# Designing a nanobody against AF_1724

The target is the uncharacterized protein AF_1724 from Archaeoglobus fulgidus.

Target sequence: MEEKFRNCILGLAVGDALGMPVEGLSIENIRQLYGEVRDFLPSPYGDLNAGEWTDDTEQMVVLAESILETVYFDPENFAERLKRWFLETNSRRIGPSSTKAISNLMRGVHWTRAGVFSDTCGAAMRVAPIGLVYHFSLNLVERYAEISARVTHTGTAAIGGAVAVAVAIACNVLDFSDEEMLEEVLRRVEAYDNLLAEKIRYANEISDRDVEYAVEKLGNSISSLDVVPMAFYSYFAGKDFEESLIKAVNAGGDADSIAAICGAIKGAKGFAIPERWLEGLKDREFLEELATKLYELHMRIVKLT

Starting nanobody, numbered sequentially along the chain: QVQLVESGGGLVQAGGSLRLSCAASGSIFRIDAMGWYRQAPGKQRELVAAITSGGSTYYGDFVKGRFTISRGNAKNTVYLQMNSLSVEDTAVYYCAAKYTDYWDRTYDYWGQGTQVTVSS

This is the structural model for those sequences.
């Protein structure tokens, strides 16, 4: 179990760092510039070194530290920590929906009203700690994922995307089969956004098709309607962690979020992360410690109930 | 754009106090937060204190209750009261403001920095 927590957190960061250099590129652009991305690369803009991650991993850490402080998810605490993070971060890759929502929070708008009507994937990309800590109750995982999304996003695909990712992680920690996990995910997501549920189902159905076909059918924009289904496609299409992440990164578009989510879900299943990626990952020891703290928190909560 | 003018740095004995001030001028459409960051030689810049337009305050962990950020009568002015200073507080202190435009793009504006030196 603790290994699944570790591989979920590290897998998210590895995916973020792998996708970072090719964010915004098409499959054809990636092919022309790099062939196939298989390892960490520096940013072409000089802002990040190979193995460095972005706001995806940073916001996941913010959510994790909020839960470590409050034990149960507290949206007011999370909103306070997002404001502090926004003041402290050096990241220049913060999504526009998160920026606007946090600006609202800074102006004194209550967290129940600060979120913006947007379907971008910022809520889904950070949600992993909820799926890990509360996996003993899928209903609690769903509720906390929804509330955590609403702090910044009110779009139905954004909320449904956060639910999908958190539930998939929880199911994988519980050793559900892929079919059982998908059934739980779809049943819950369809209550939020029918199109998202259909695209996640289709991602499984086309898992034997190549990445180019998947991007044509599912999309690779920053929308949760694209990112979340593409992450599920990549999860199903790869036979191990490495293959799934290579497919996710080479999808292009919002590649860092697709790969971060895929890496989280794949890692939660217990797939081993290639050591060469762990050796190159910025702040690996910090992330391992964070995963251990989340596991210890889970064990503490279970002992009290 | 936003221009930041700092004052109040200097040399002080350990255990002493300083008060930093910062005034923002220019476009006042939307400044979401103002605050102070510091950078010692060989170290990364770190948050000292910030105050949001909604009135919330944040402090770096090293502050431990010794510093207080406040807003002046003009909402474009912030003060940092620094008490019980120690040698570890020696750094260049930068005023900064977070501005978010109509398109939700964030801009960070920085002052020139003011040296604070704490002697034993």
């Amino acid at each position: 179990m603790e290994e699944k927590f570790r591989n979920c957190i590290l897998g998210l960061a590895v995916g973020d760092a792998l996708g970072m250099p090719v964010e915004g590129l098409s499959i054809e652009n990636i092919r022309q510039l790099y062939g196939e991305v298989r390892d960490f690369l520096p940013s072409p803009y000089g802002d990040l070194n190979a193995g460095e991650w972005t706001d995806d991993t940073e916001q996941m850490v913010v959510l994790a530290e909020s839960i470590l402080e409050t034990v149960y998810f507290d949206p007011e605490n999370f909103a306070e920590r997002l404001k502090r993070w926004f003041l402290e971060t050096n990241s220049r890759r913060i999504g526009p929906s998160s920026t606007k929502a946090i600006s609202n929070l800074m102006r004194g708008v209550h967290w129940t009203r600060a979120g913006v009507f947007s379907d971008t994937c910022g809520a889904a990309m950070r949600v992993a700690p909820i799926g890990l800590v509360y996996h003993f109750s899928l209903n609690l995982v769903e509720r906390y994922a929804e509330i955590s999304a609403r702090v910044t996003h009110t779009g139905t695909a954004a909320i449904g995307g956060a639910v999908a990712v958190a539930v998939a992680i929880a199911c994988n920690v519980l050793d559900f089969s892929d079919e059982e996990m998908l059934e739980e995910v779809l049943r819950r997501v369809e209550a939020y956004d029918n199109l998202l549920a259909e695209k996640i189902r289709y991602a499984n159905e086309i898992s034997d098709r190549d990445v180019e076909y998947a991007v044509e059918k599912l999309g690779n924009s920053i929308s949760s309607l694209d990112v979340v289904p593409m992450a599920f496609y990549s999860y199903f299409a790869g036979k191990d962690f490495e293959e799934s992440l290579i497919k996710a990164v080479n999808a292009g578009g919002d590649a860092d979020s697709i790969a971060a989510i895929c890496g989280a879900i794949k890692g939660a299943k217990g797939f081993a992360i290639p050591e060469r990626w762990l050796e190159g990952l910025k702040d690996r020891e910090f992330l391992e410690e964070l995963a251990t703290k989340l596991y210890e928190l889970h064990m503490r909560i279970v002992k009290l109930t | 754009q936003v221009q930041l003018v700092e004052s109040g740095g200097g040399l002080v004995q350990a255990g002493g106090s300083l008060r930093l001030s910062c005034a923002a001028s220019g476009s006042i459409f939307r400044i979401d937060a103002m605050g102070w960051y510091r950078q010692a030689p060989g170290k990364q810049r770190e948050l000292v204190a910030a105050i949001t337009s909604g009135g919330s305050t944040y402090y770096g962990d090293f502050v431990k209750g010794r510093f207080t950020i406040s807003r002046g009568n003009a909402k474009n002015t912030v003060y940092l009261q620094m008490n019980s200073l120690s040698v570890e507080d020696t750094a260049v202190y930068y005023c900064a403001a977070k501005y978010t435009d109509y398109w939700d793009r964030t801009y960070d504006y920085w002052g020139q920095g003011t040296q604070v030196t704490v002697s034993s």

All structures and effects described here come from a prediction model, not from measurement, and real binding may differ.

## The three binding loops

Q: What is the impact of S56→K, T100→N and T106→Q on binding strength?

A: Predicted binding strength decreases sharply. In the starting binder, these residues only graze the target: S56 near E80 and K83, T100 near T99 and S103, and T106 near F86 and T99. The mutant cannot be placed reliably, so contacts cannot identify the culprit. The starting design remains the parent sequence.

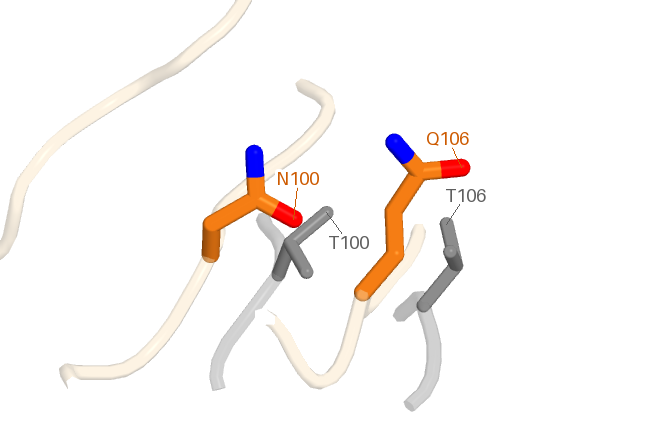
T100→N and T106→Q with the old binder laid onto the new pose, old side chains gray and new ones orange; target residues, blue elsewhere, are too distant to draw. Throughout, dashed lines are the polar contacts of just the one model drawn; some don't hold up in repeat predictions, and the text doesn't count them.

Q: How do R30→S, D32→R and D104→G look for binding?

A: Poor; predicted binding deteriorates greatly. In the parent sequence, R30 lies against target R107, D32 hydrogen-bonds to target S103 and touches M106, and D104 rests on target K100. The mutant has no dependable pose. Reversing the charge at position 32 near this basic patch may be costly, but the mutations are not separated, and none is kept.

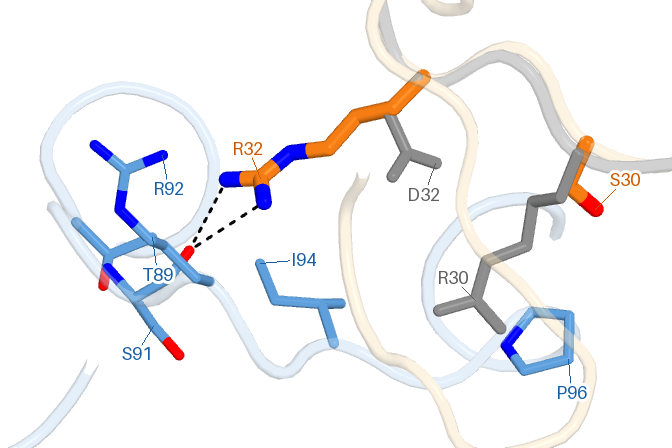
D32→R and R30→S, with the old binder laid onto the new pose, beside target T89, S91, R92, I94 and P96.

Q: Relative to the parent sequence, is the S56→D, Y102→S mutant a tighter or a looser binder?

A: Tighter, by prediction. In CDR2, S56 only brushes target E80 and K83, whereas D56 forms a salt bridge with K83, despite the like charge of E80 nearby. Binder position 102 has no lasting contact before or after, so the bridge is the likelier explanation, though it is not tested alone. Both mutations enter the parent sequence.

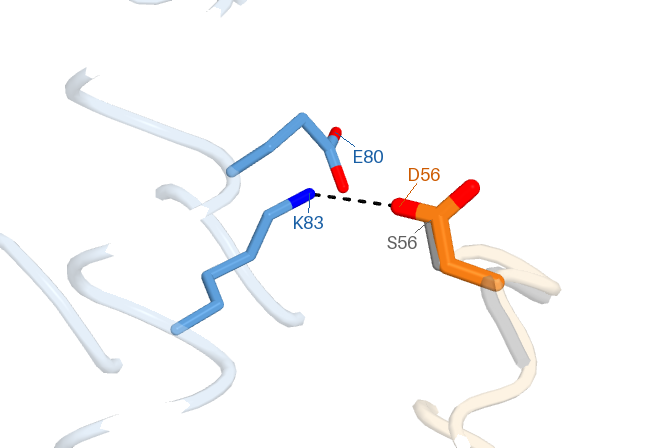
S56→D beside target E80 and K83.

## Around target R107 and F86

Q: Consider R30→E, S102→Y and T106→F. Do they raise, lower or preserve binding?

A: They roughly preserve predicted binding. Binder R30 hydrogen-bonds to target S103 but sits against the similarly charged R107. E30 trades that bond for a salt bridge and a backbone hydrogen bond to R107, which binder D32 now also bridges. The larger F106 extends packing from target F86 to R92 and T99, while binder K98 loses its hydrogen bond to the F86 backbone. Gains and losses may cancel, and the parent sequence stays.

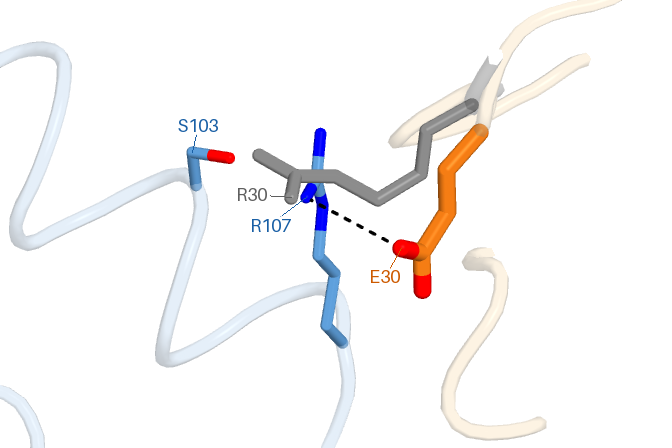
R30→E beside target S103 and R107.

Q: Do D104→G, T106→Y and Y107→T reduce how well the binder holds the target?

A: No, the modelled hold is about the same. Binder Y106 keeps the contact with target F86, adds R92, I94 and T99, and hydrogen-bonds to the backbone of S91 and R92. Possibly offsetting this, G104 gives up a salt bridge to target K100, and binder R30 and K98 each lose a hydrogen bond. Binder position 107 has no stable contact either way. Nothing is carried forward.

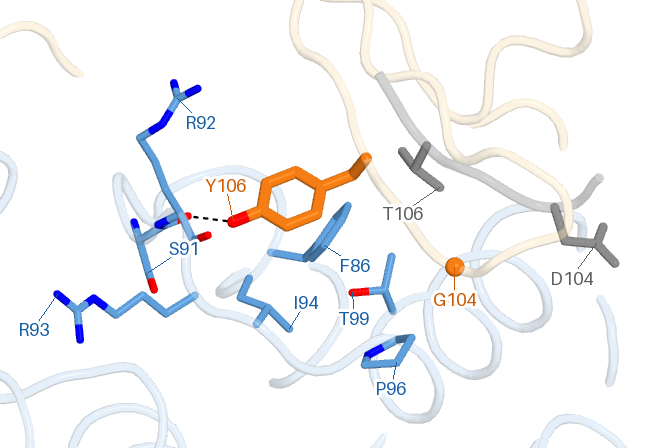
T106→Y and D104→G with target F86, S91, R92, I94, P96 and T99.

Q: Which label fits R30→E with W103→G: beneficial, detrimental or neutral?

A: Neutral for predicted binding. Replacing the arginine again lets binder E30 and D32 pair with target R107, and neither W103 nor G103 engages the target steadily. Meanwhile, binder D104 loses its bridge to target K100, and binder Y58 and K98 lose packing against target R84 and L87, respectively. These losses may absorb the benefit of better charge matching. The parent sequence is unchanged.

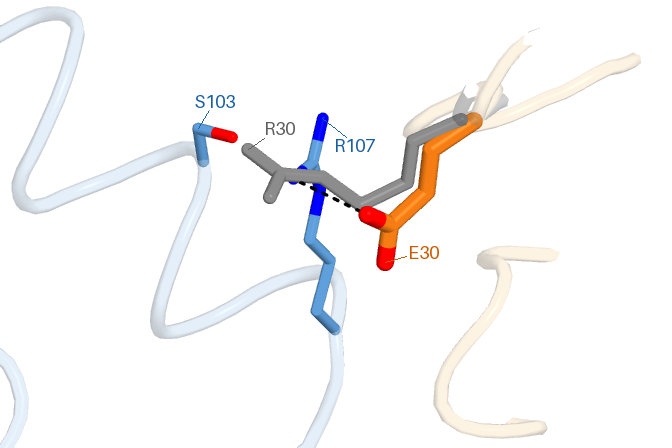
R30→E near target S103 and R107.

Q: What effect do R30→D, W103→G and T106→W have on binding strength?

A: Predicted binding strength increases slightly. Binder D30 and D32 both form salt bridges with target R107, and the broad ring of W106 covers target I94 as well as F86. Binder K98 loses its bond to the F86 backbone, and binder D104 its bridge to target K100. G103 still makes no lasting contact. Charge pairing and added nonpolar packing may together outweigh the losses. All three mutations join the parent sequence.

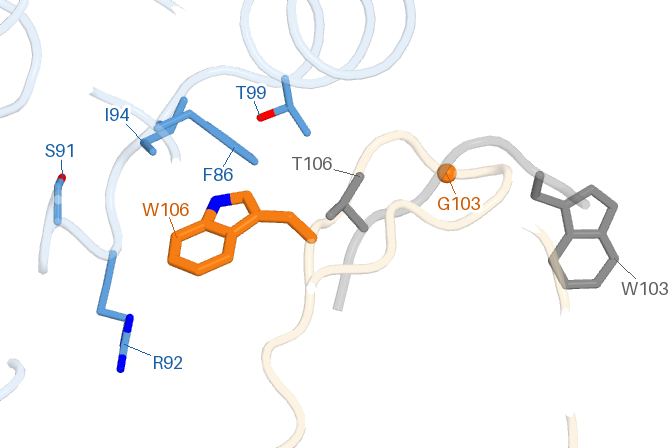
T106→W and W103→G with target F86, S91, R92, I94 and T99.

## CDR1 and the helix carrying target M106

Q: How do S27→F, I28→T and I31→S look for binding?

A: Unremarkable, with predicted binding essentially unchanged. None of the three original CDR1 residues holds the target, and among their replacements only S31 skims target R107. Binder S53 and W106 gain hydrogen bonds to target M106 and S91, respectively, while binder D30 loses its bridge to R107. The mutated side chains seem too peripheral to matter much, and they are not kept.

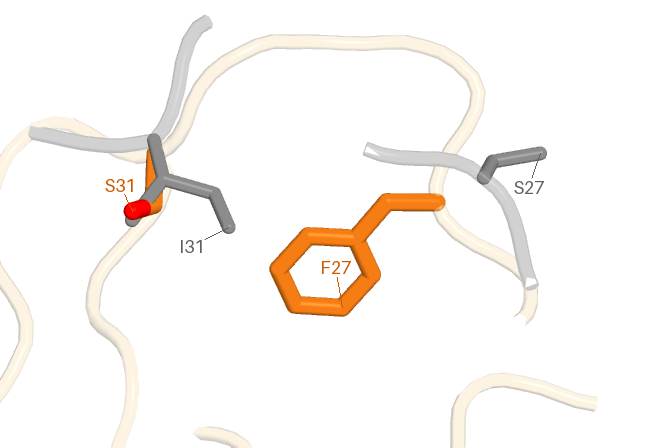
I31→S and S27→F, with no target residue near enough to draw.

Q: Is the D32→A, T52→L, D104→R mutant tighter or looser than the parent sequence?

A: Looser, in the model. A32 still touches target M106 but cannot make the aspartate's hydrogen bond to S103 or its salt bridge to R107. L52 adds packing on target K83 and L87 but lacks the hydroxyl that bonds to the M106 backbone. R104 no longer rests firmly on target P96 and K100, and binder D30 loses its bridge too. Extra nonpolar contact seems a poor exchange for these polar links, though no single mutation can be blamed. The parent sequence stands.

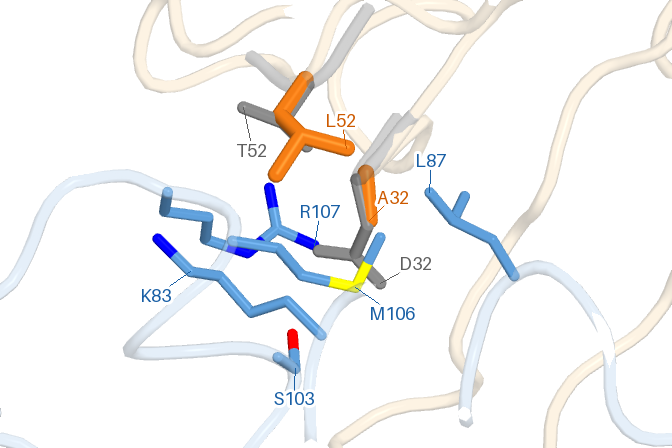
D32→A and T52→L with target K83, L87, S103, M106 and R107.

## CDR3 and the surface around target I94 and P96

Q: Consider W106→Y alone. Does it raise, lower or preserve binding?

A: It is expected to preserve it. Tyrosine covers target F86 and I94 as tryptophan does, also meets T99, and hydrogen-bonds to the S91 backbone. Elsewhere, binder R45 gains a bond to target N90, while binder D30 loses its bridge to target R107. Either ring appears to suit this largely nonpolar patch. W106 stays.

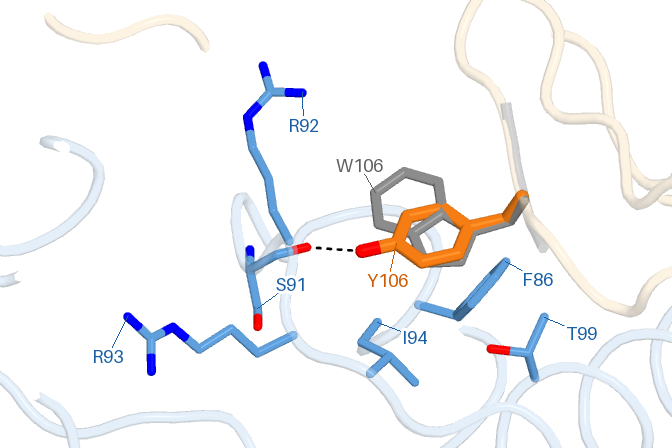
W106→Y with target F86, S91, R92, I94 and T99.

Q: Do D30→E and D104→G weaken the binder's hold?

A: No, the predicted hold becomes slightly firmer. E30 keeps the same contacts with target R107 as D30, and G104 only brushes target P96 and K100, where D104 packs. The one addition is a backbone hydrogen bond from binder T100 to R107, so the contacts explain little and do not single out either mutation. Both pass into the parent sequence.

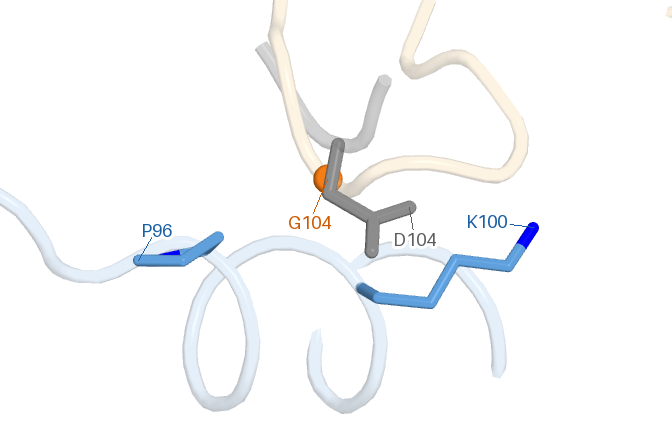
D104→G beside target P96 and K100.

Q: Is G104→W beneficial, detrimental or neutral?

A: Neutral for computed binding. Where glycine hardly reaches the target, tryptophan lies against P96, S97, K100 and V116. Binder K98 regains its bond to the target F86 backbone, but binder D61 loses its salt bridge to target R84, and binder T100 its bond to target R107. Covering more surface brings no net gain, and G104 remains.

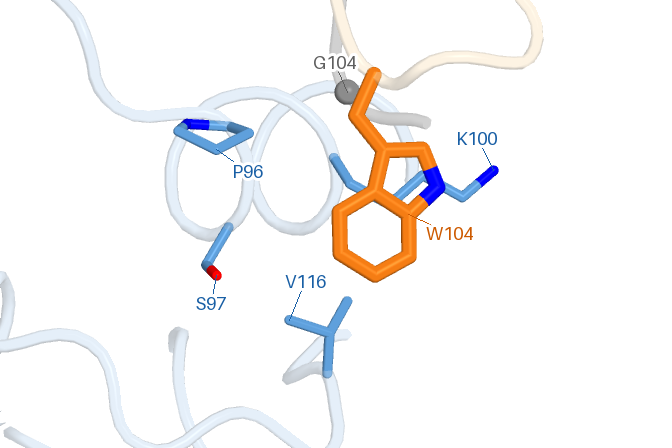
G104→W with target P96, S97, K100 and V116.

Q: What is the impact of G104→M on binding strength?

A: Predicted binding strength is essentially unaffected. The flexible methionine settles against target P96 and K100, which glycine only grazes, while binder E30 and T100 lose some contact with target R107. As with tryptophan, filling this space seems to offer little overall. The parent sequence keeps its glycine.

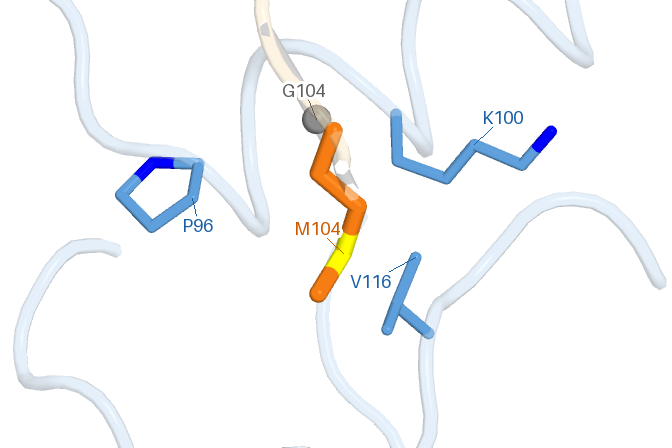
G104→M with target P96, K100 and V116.

Q: How do G103→Y, W106→Y and Y107→T look for binding?

A: Unremarkable; predicted binding is about level. Binder position 103 merely skims target P96 with either residue, and binder position 107 still has no steady partner. Y106 retains target F86, I94 and T99, exchanging packing on R92 for a bond to the S91 backbone. This again suggests that the two rings are interchangeable. The mutations are not adopted.

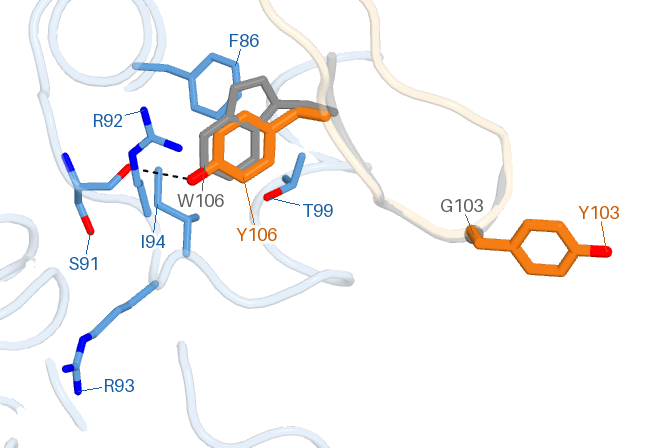
W106→Y and G103→Y with target F86, S91, R92, I94 and T99.

## The whole interface

The best design carries R30→E, S56→D, Y102→S, W103→G, D104→G and T106→W. It is predicted to bind far better than the starting nanobody, with a confidently modelled interface.

Final sequence: QVQLVESGGGLVQAGGSLRLSCAASGSIFEIDAMGWYRQAPGKQRELVAAITSGGDTYYGDFVKGRFTISRGNAKNTVYLQMNSLSVEDTAVYYCAAKYTDSGGRWYDYWGQGTQVTVSS

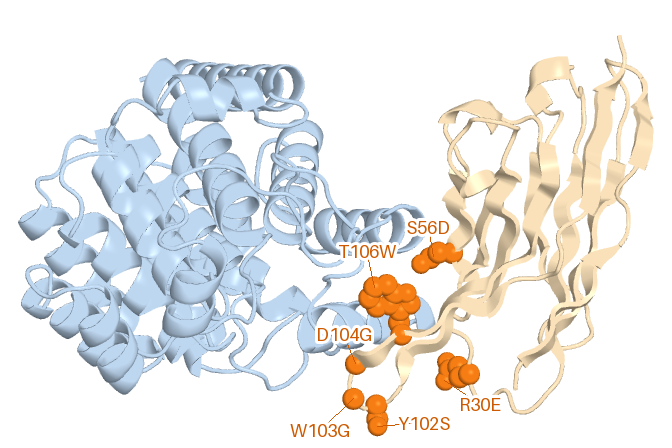
The final complex, with the target pale blue, the binder pale orange and side chains that differ from the start as orange spheres.

The predictions favor acidic binder residues facing the target's basic ones: D56 at K83, D61 at R84, and E30 and D32 at R107. They also favor tryptophan or tyrosine at binder position 106, over target F86 and I94. However, the gains all come from combined mutations, and neither an acid at 30 nor a ring at 106 guarantees one.

Several unchanged binder residues carry the rest of the modelled interface. A50, Y58 and K98 surround target L87, Y37 bonds to its backbone, T52 and G54 bond to the backbone of target M106, and T100 lies along target T99, K100 and S103.

Extra bulk at binder positions 102 to 104 brings no evident predicted benefit. The changes to avoid, each seen only in combination, are removing the acid at 32, replacing the small polar threonines at 52 and 100, putting glutamine at 106, and adding positive charge at 56 or 104 beside the target's lysines.